# A nanobody against pyridoxine-5'-phosphate oxidase

An arginine amid hydrophobic side chains marked this site on pyridoxine-5'-phosphate oxidase, a surface built mostly from strands.

Target sequence: MQCPSIGEVNAMCLATCTRDGKPSARMVLLKGFSQSGFRFFTNLESRKGKELDSNPFASVVFYWEPLNRQVRIEGSVEKLPEEESEQYFRSRPKSSQIGAVVSHQSTVIPDREYLRKKNSELEEQYRGVAVPKPPYWGGYILKPDVVEFWQGQTNRLHDRIIFRRLRAGSASTGPMSHKGEGDWVYERLSP

Starting nanobody: QVQLQESGGGSVQAGGSLKLSCAASGRTSNIFSMGWFRQAPGQDREFVATIFWIGITYYADSVKGRFTISRDNAKNTGYLQMNSLKPEDTAVYYCAASNTLGLLIYDDNDYWGQGTQVTVSS

A model of the two together, with the target as the first chain:
Amino acid sequence: MQCPSIGEVNAMCLATCTRDGKPSARMVLLKGFSQSGFRFFTNLESRKGKELDSNPFASVVFYWEPLNRQVRIEGSVEKLPEEESEQYFRSRPKSSQIGAVVSHQSTVIPDREYLRKKNSELEEQYRGVAVPKPPYWGGYILKPDVVEFWQGQTNRLHDRIIFRRLRAGSASTGPMSHKGEGDWVYERLSP
Amino acid sequence: QVQLQESGGGSVQAGGSLKLSCAASGRTSNIFSMGWFRQAPGQDREFVATIFWIGITYYADSVKGRFTISRDNAKNTGYLQMNSLKPEDTAVYYCAASNTLGLLIYDDNDYWGQGTQVTVSS
């Protein structure tokens, strides 16, 4: 029924790529979703931030091992408006806001004790006072064009089903393609 | 902490239609997908349909073309329009929801309603 061993249900592997084809990937947390896509927040000056700014396409993978389940999503990426990133930052607990300030990604630090001390200093500094959003912290939205569902199997229905957003003149191209709802078509794929 | 409440079940003659509703309450912001399963007496619960929040839908082969799943995000409510009903569709219909991404084909990590009876007579 439930799977208590899933550590972070919203964790996803975000793959980005330079314009000349050098990929990188790392874990990020899904922070919101709507009909327009998937939101996540990160250091805009990190490698992923620079890659998305120069080459605004990404793939994410969710994997839930105890459920033998994977979901892969491809699409274009846009930076969220500053106002939206500010609003989301304000909605987080103060400890999370301070963590965003402390966590200047890709910055070389001397050791782990430095991080603990810096966090403690900032918690005292901002006691009873609002934490300003760092200019290097902000949000992105991934707009899906491809969604693949994979279910590793405990059943007879070991499935790999891929959905693609419709394109003009190419909505269905084969006998095994199926029209879904709205602008999506799908196919069942072999494992 | 999601509660699901089905409604719209009842009796209908073969060839008829019914529309089921599933109202969600509680922490509905974490629901990626909503779906429907059914269970006839003496049978295992079987998948019927699922809808992802971005509009992706998926149906069991036995209902494809006859049933349509939809959702109204403003009302936190999912719907199952059932047309061309057959006696084989007689079952208790359960609404389900998931806080993980997936097609909601299997009963692994879901919230469930209490069920609503659908009876299709010859």

All structures and mutation effects were predicted computationally, not measured. Numbering is sequential along each chain, with no antibody scheme applied, and every mutation was in the binder.

## CDR1 and CDR2 on the aromatic strands

In round 1, valine in place of Phe32 and arginine in place of Tyr59 were checked in silico and looked like a wash. Valine still met target Phe33 but not Leu30, and arginine gave up a faint contact with target Glu181. Both lost contacts seemed dispensable, and the starting design remained the current lead.

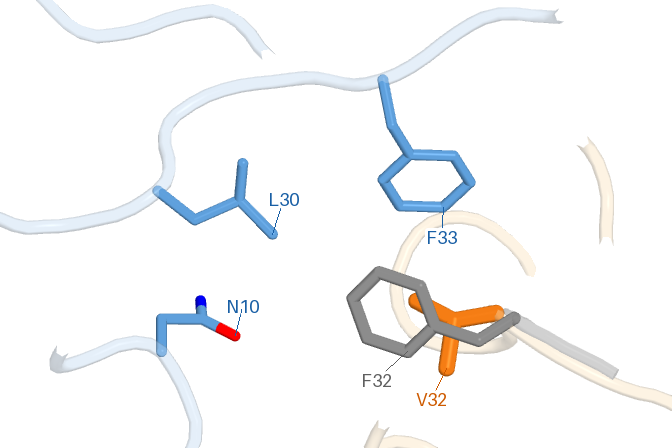
Valine (orange, new) in place of Phe32 (gray, old), with target Asn10, Leu30 and Phe33 in blue. Here and below, any dashes link polar atoms that lie close in one sampled model; a bond that most other predictions lack is treated as absent in the text.

In round 2, our model estimated that histidine in place of Ile54 and tryptophan in place of Tyr58 greatly diminished binding. Ile54 had rested on target Gln35, Pro144 and Trp184, while Tyr58 had covered target Ile161, Phe163 and Tyr186 and hydrogen-bonded to Arg188. The variant could not be placed reliably, and either added polarity or added bulk may have been responsible.

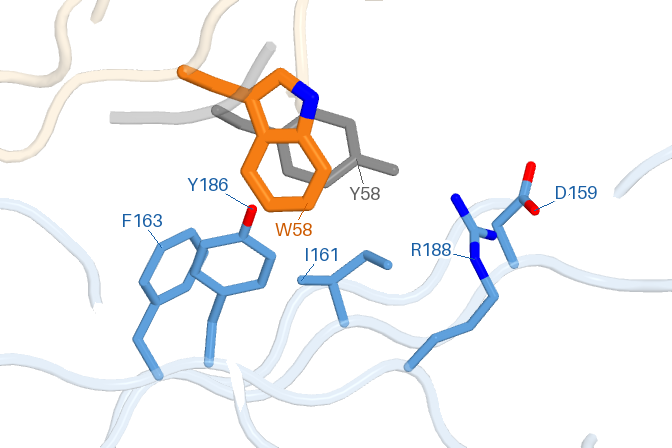
Tryptophan in place of Tyr58, with target Ile161, Phe163, Tyr186 and Arg188.

The round 3 variant, built from the current lead with tyrosine in place of Trp53, was predicted to bind neither more nor less strongly and was set aside. Tyrosine stayed against target Phe33 and Ser34 but lost Phe38 and a hydrogen bond to the Ser34 backbone. Binder Ile54 left target Pro144 and Trp184 for Phe38, perhaps compensating.

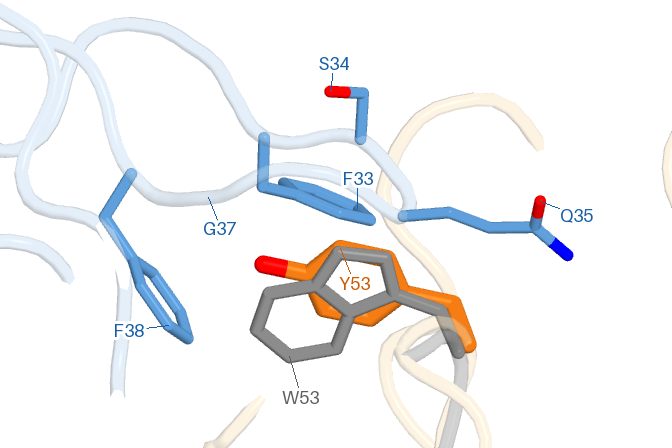
Tyrosine in place of Trp53, with target Phe33, Ser34 and Phe38.

## The CDR3 pocket and its rim

With serine in place of Leu101 and threonine in place of Tyr106, the round 4 complex was predicted to form far less readily. Leu101 had sat among target Phe38, Phe62, Trp64 and Val71, and Tyr106 against target Gln151. No dependable pose emerged. A small polar serine probably suited that oily pocket poorly, though it was not tested alone.

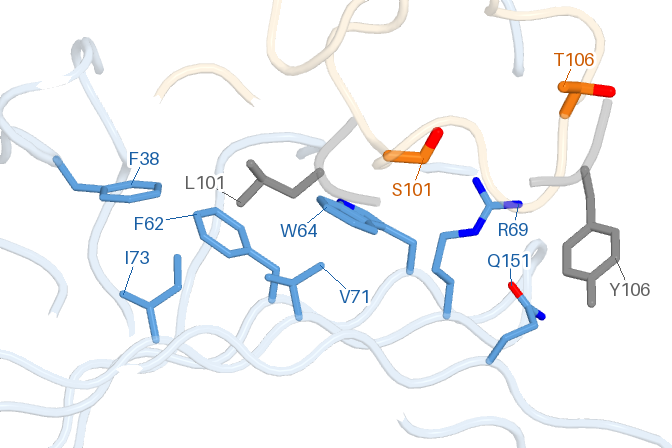
Serine in place of Leu101 and threonine in place of Tyr106, with target Phe38, Phe62, Trp64, Val71 and Gln151.

The round 5 variant, with tyrosine in place of Phe32 and proline in place of Tyr106, looked like a better binder in the model and became the current lead. Tyr32 hydrogen-bonded to target Asn10, while proline let go of target Gln151. The pose moved, giving binder Asp107 a salt bridge to target Arg69 but parting Trp53 from target Ser34 and Leu101 from target Phe38. Neither mutation could be credited separately.

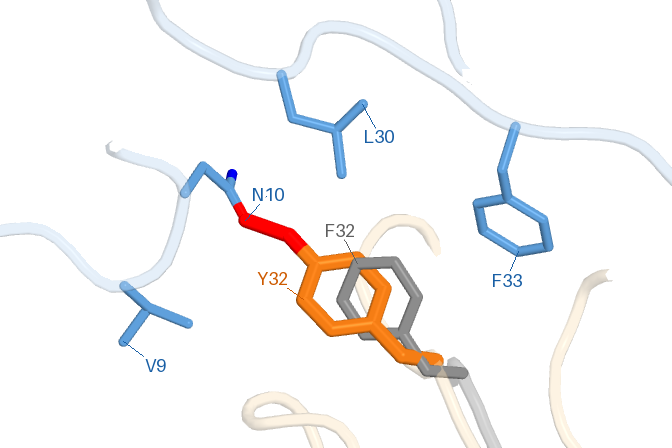
Tyrosine in place of Phe32, with target Asn10, Leu30 and Phe33.

Checked in silico in round 6, proline in place of Leu101 looked like a downgrade. Proline reached target Trp64 and Val71 but not Phe62, suggesting that its compact ring underfilled the pocket. The binder also lost its Tyr32 hydrogen bond and Asp107 salt bridge, although its Asp61 now paired with target Arg188.

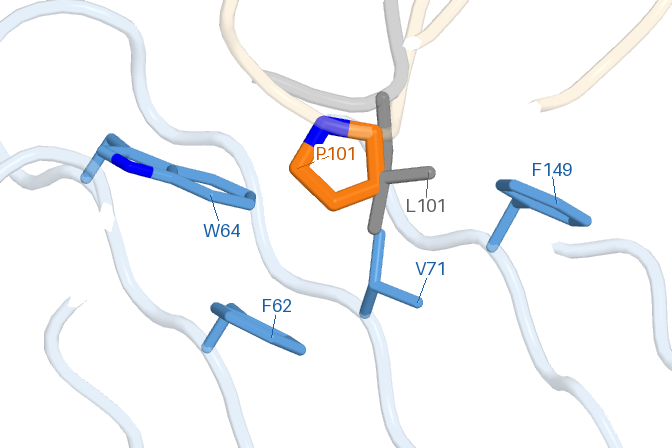
Proline in place of Leu101, with target Phe62, Trp64 and Val71.

## CDR2 along the target's C-terminal strands

In round 7, our model estimated that binding fell with threonine in place of Ser29, phenylalanine in place of Tyr58, and serine in place of both Tyr59 and Asn109. Phe58 kept the ring's packing but, lacking a hydroxyl, lost the hydrogen bond to target Arg188. Position 109 lost hydrogen bonds to target Gln2 and Cys3, so either loss could have mattered.

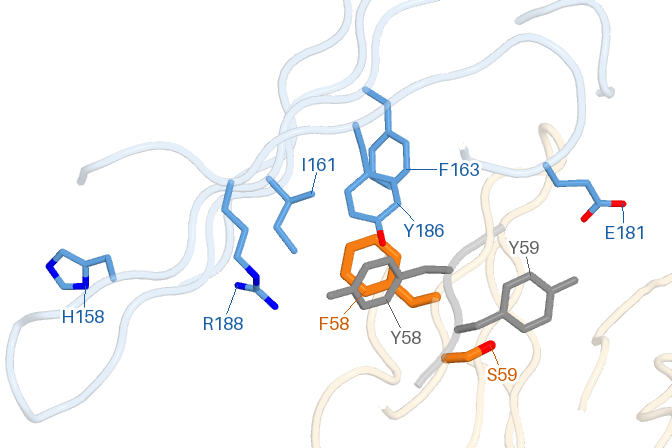
Phenylalanine in place of Tyr58 and serine in place of Tyr59, with target Phe163, Glu181, Tyr186 and Arg188.

Round 8 put phenylalanine in place of Tyr58, asparagine in place of Tyr59, serine in place of Thr100 and arginine in place of Gly102, giving a far weaker predicted binder. Its placement was uncertain. Thr100 had leaned on target Trp64 and Leu67, and Gly102 had grazed target Arg69, where another arginine might have brought crowding and charge repulsion.

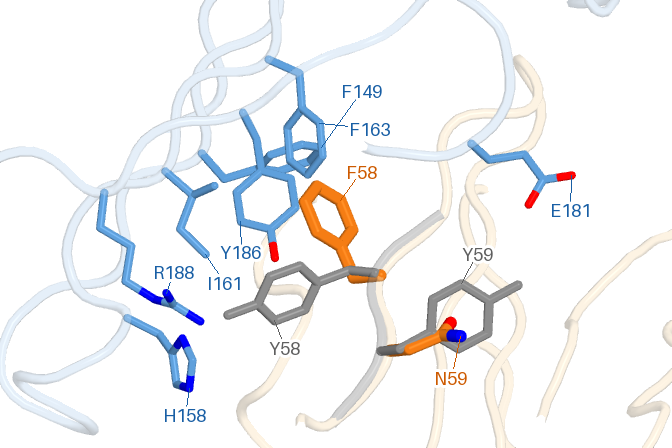
Phenylalanine in place of Tyr58 and asparagine in place of Tyr59, overlaid on the earlier pose, with target Glu181, Tyr186 and Arg188.

With isoleucine in place of Ser29, glutamine in place of Ile54, histidine in place of Tyr58 and tyrosine in place of Asp107, the round 9 complex was expected to form much less readily. There was no trustworthy pose to inspect. Making two packing residues more polar while removing the acid paired with target Arg69 plausibly weakened several patches at once.

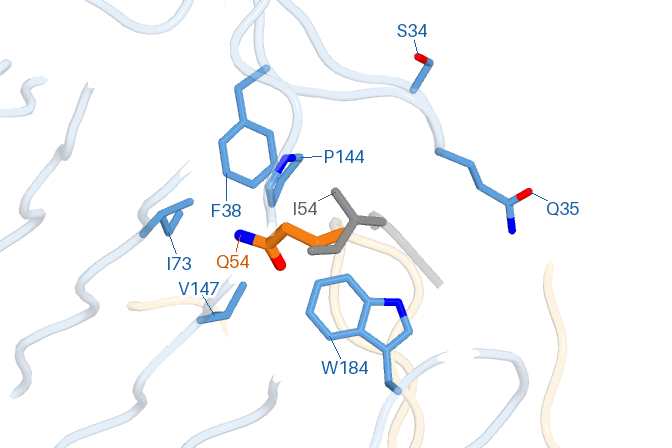
Glutamine in place of Ile54, overlaid on the earlier pose, with target Phe38, Pro144 and Trp184.

## CDR3 around target Trp64 and Arg69

In round 10, isoleucine in place of Thr100 looked like a better binder by computation and became the current lead. Threonine's hydrogen bond to target Arg69 disappeared, but isoleucine kept target Trp64 and Leu67 and added Val9. Elsewhere, binder Trp53 regained its hydrogen bond, while Tyr32 and Asp107 lost their polar partners. Fuller hydrophobic packing apparently helped outweigh the losses.

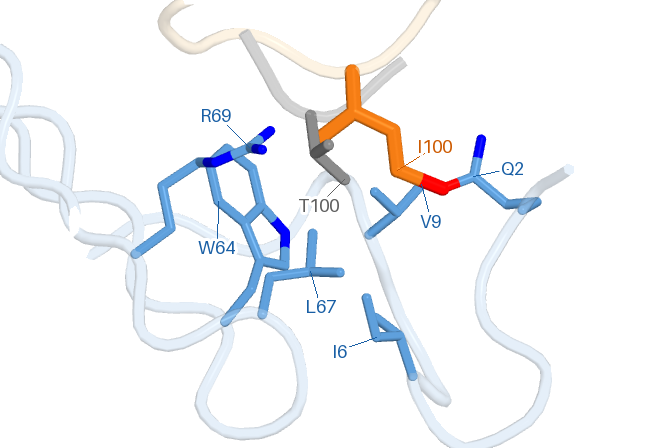
Isoleucine in place of Thr100, with target Val9, Trp64, Leu67 and Arg69.

In the round 11 variant, with proline in place of Leu101, the modelled interaction was weakened. Leucine had touched target Phe38, Phe62, Trp64, Val71 and Phe149. Proline retained only Trp64 and the hydrogen bond from its own backbone to target Arg69, again pointing to an underfilled pocket.

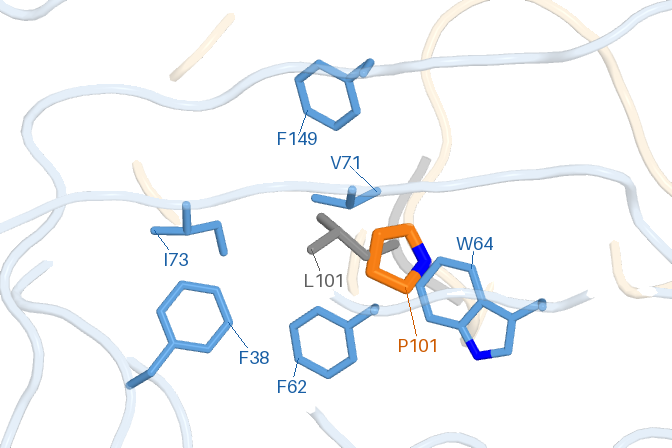
Proline in place of Leu101, with target Phe38, Phe62, Trp64, Val71 and Phe149.

Round 12 checked phenylalanine in place of Thr57 and serine in place of Gly102 in silico, and the pair looked like a downgrade. Phenylalanine lost threonine's hydrogen bond to the backbone of target Glu181, while serine gained one to target Arg69. Binder Ile54 and Ile100 both lost packing, which may have cost more than the new contacts returned.

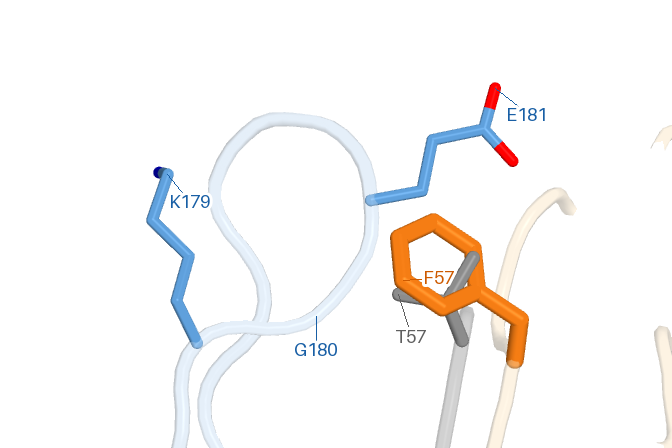
Phenylalanine in place of Thr57, with target Gly180 and Glu181.

In round 13, our model estimated that phenylalanine in place of Asn109 sharply diminished binding. Asparagine had only brushed target Leu67, and phenylalanine found no lasting partner, so local contacts did not explain the drop. The binder did shift, however, separating Ile100 from target Val9 and Leu101 from target Phe38.

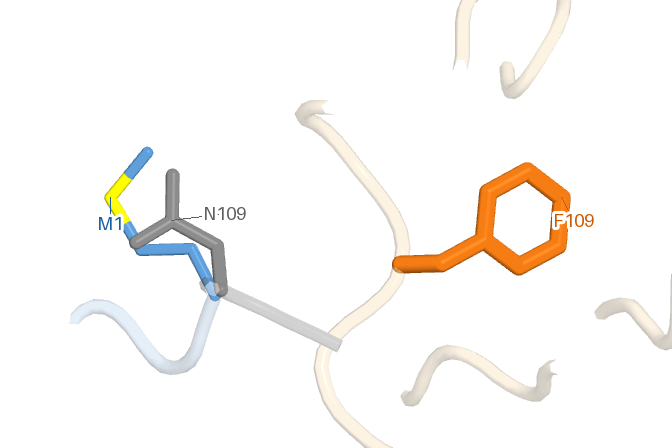
Phenylalanine in place of Asn109, with target Met1 and the old binder overlaid on the new pose.

## The patch around target Phe33, Phe38 and Phe149

Built with phenylalanine in place of Tyr32, leucine in place of Phe52, tyrosine in place of Trp53 and alanine in place of Asp110, the round 14 variant was the stronger predicted binder and became the current lead. As position 53 released target Phe38, binder Phe32 and Ile54 took it up, with Ile54 leaving its former partners. Leu52 kept target Phe149, binder Leu103 gained target Phe163, and position 110 stayed unengaged. Collective repacking may have helped, but no mutation could be singled out.

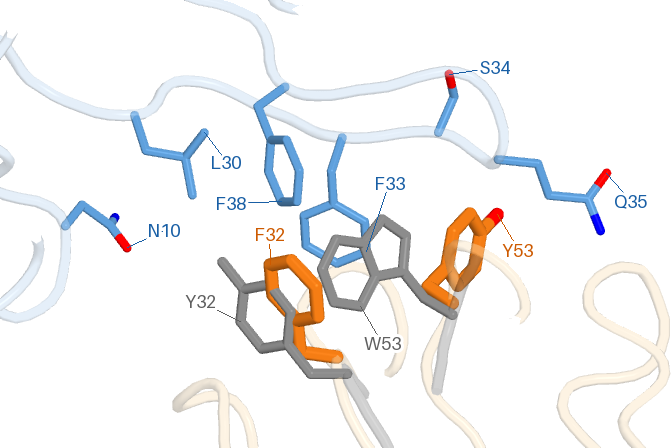
Tyrosine in place of Trp53 and phenylalanine in place of Tyr32, with target Phe33, Ser34 and Phe38.

With isoleucine in place of Phe32, phenylalanine in place of Ile56, valine in place of Ile100 and glutamate in place of Gly102, the round 15 complex was predicted to form far less readily. Ile56 had fitted against target Val147, Phe163 and Trp184, where a ring might have been too bulky. Without a credible pose, the cause remained open.

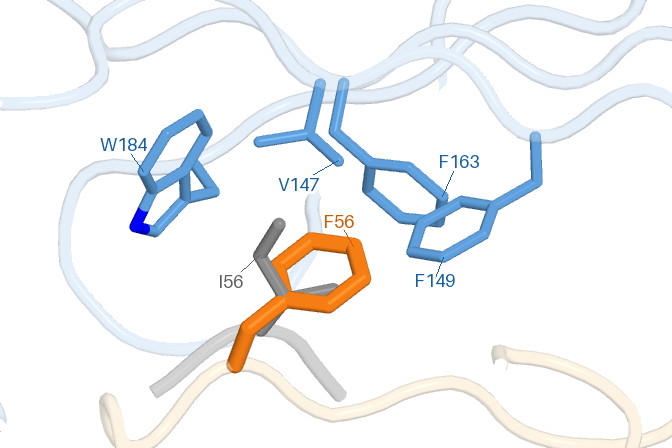
Phenylalanine in place of Ile56, with target Val147, Phe163 and Trp184.

In the round 16 variant, with phenylalanine in place of Tyr53, the computed interaction was preserved. Both rings lay against target Phe33 and Ser34, suggesting that the hydroxyl added little. The mutation was not carried forward.

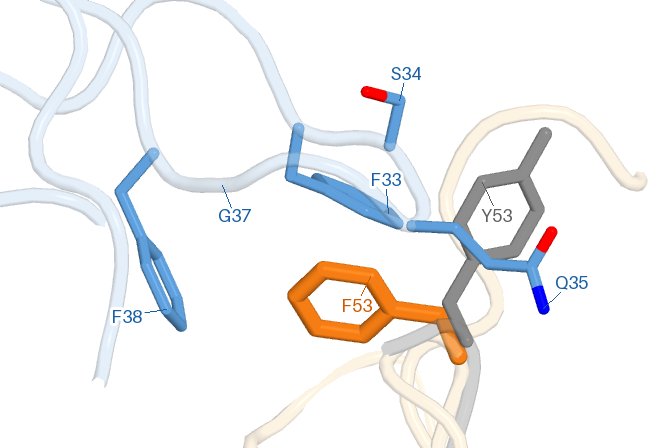
Phenylalanine in place of Tyr53, with target Phe33, Ser34 and Phe38.

## The whole interface

The round 14 design was the best overall, with far better predicted binding than the start. It differed by Leu52, Tyr53, Ile100, Pro106 and Ala110, position 32 having returned to phenylalanine.

Final nanobody: QVQLQESGGGSVQAGGSLKLSCAASGRTSNIFSMGWFRQAPGQDREFVATILYIGITYYADSVKGRFTISRDNAKNTGYLQMNSLKPEDTAVYYCAASNILGLLIPDDNAYWGQGTQVTVSS

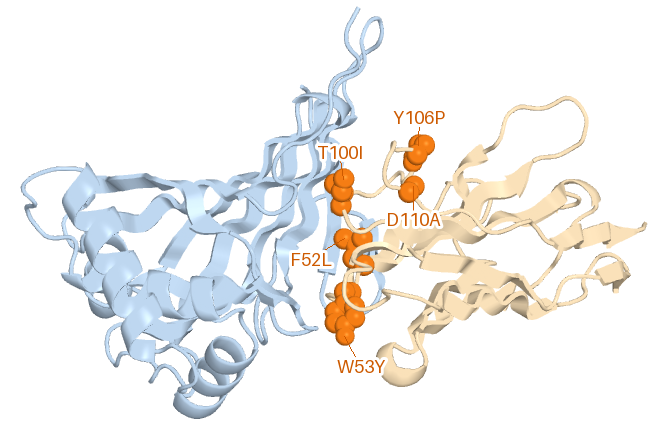
The final complex, with the target pale blue, the binder pale orange and side chains that differ from the start as orange spheres.

The predictions favored a largely hydrophobic binder face. Single mutations gave the clearest support to Ile100, against target Val9, Trp64 and Leu67, and Leu101, beside target Trp64 and Val71. Binder Phe32, Leu52, Ile54, Ile56 and Leu103 extended the packing, and position 53 accepted all three aromatic rings tried. The main polar links joined binder Tyr58 to target Arg188, and binder Asp107 and the Leu101 backbone to target Arg69.

The predictions disfavored proline at binder position 101 and phenylalanine at 109. Replacing Tyr58, making position 54 polar or enlarging Gly102 also looked worth avoiding, although those changes were only ever tried alongside others.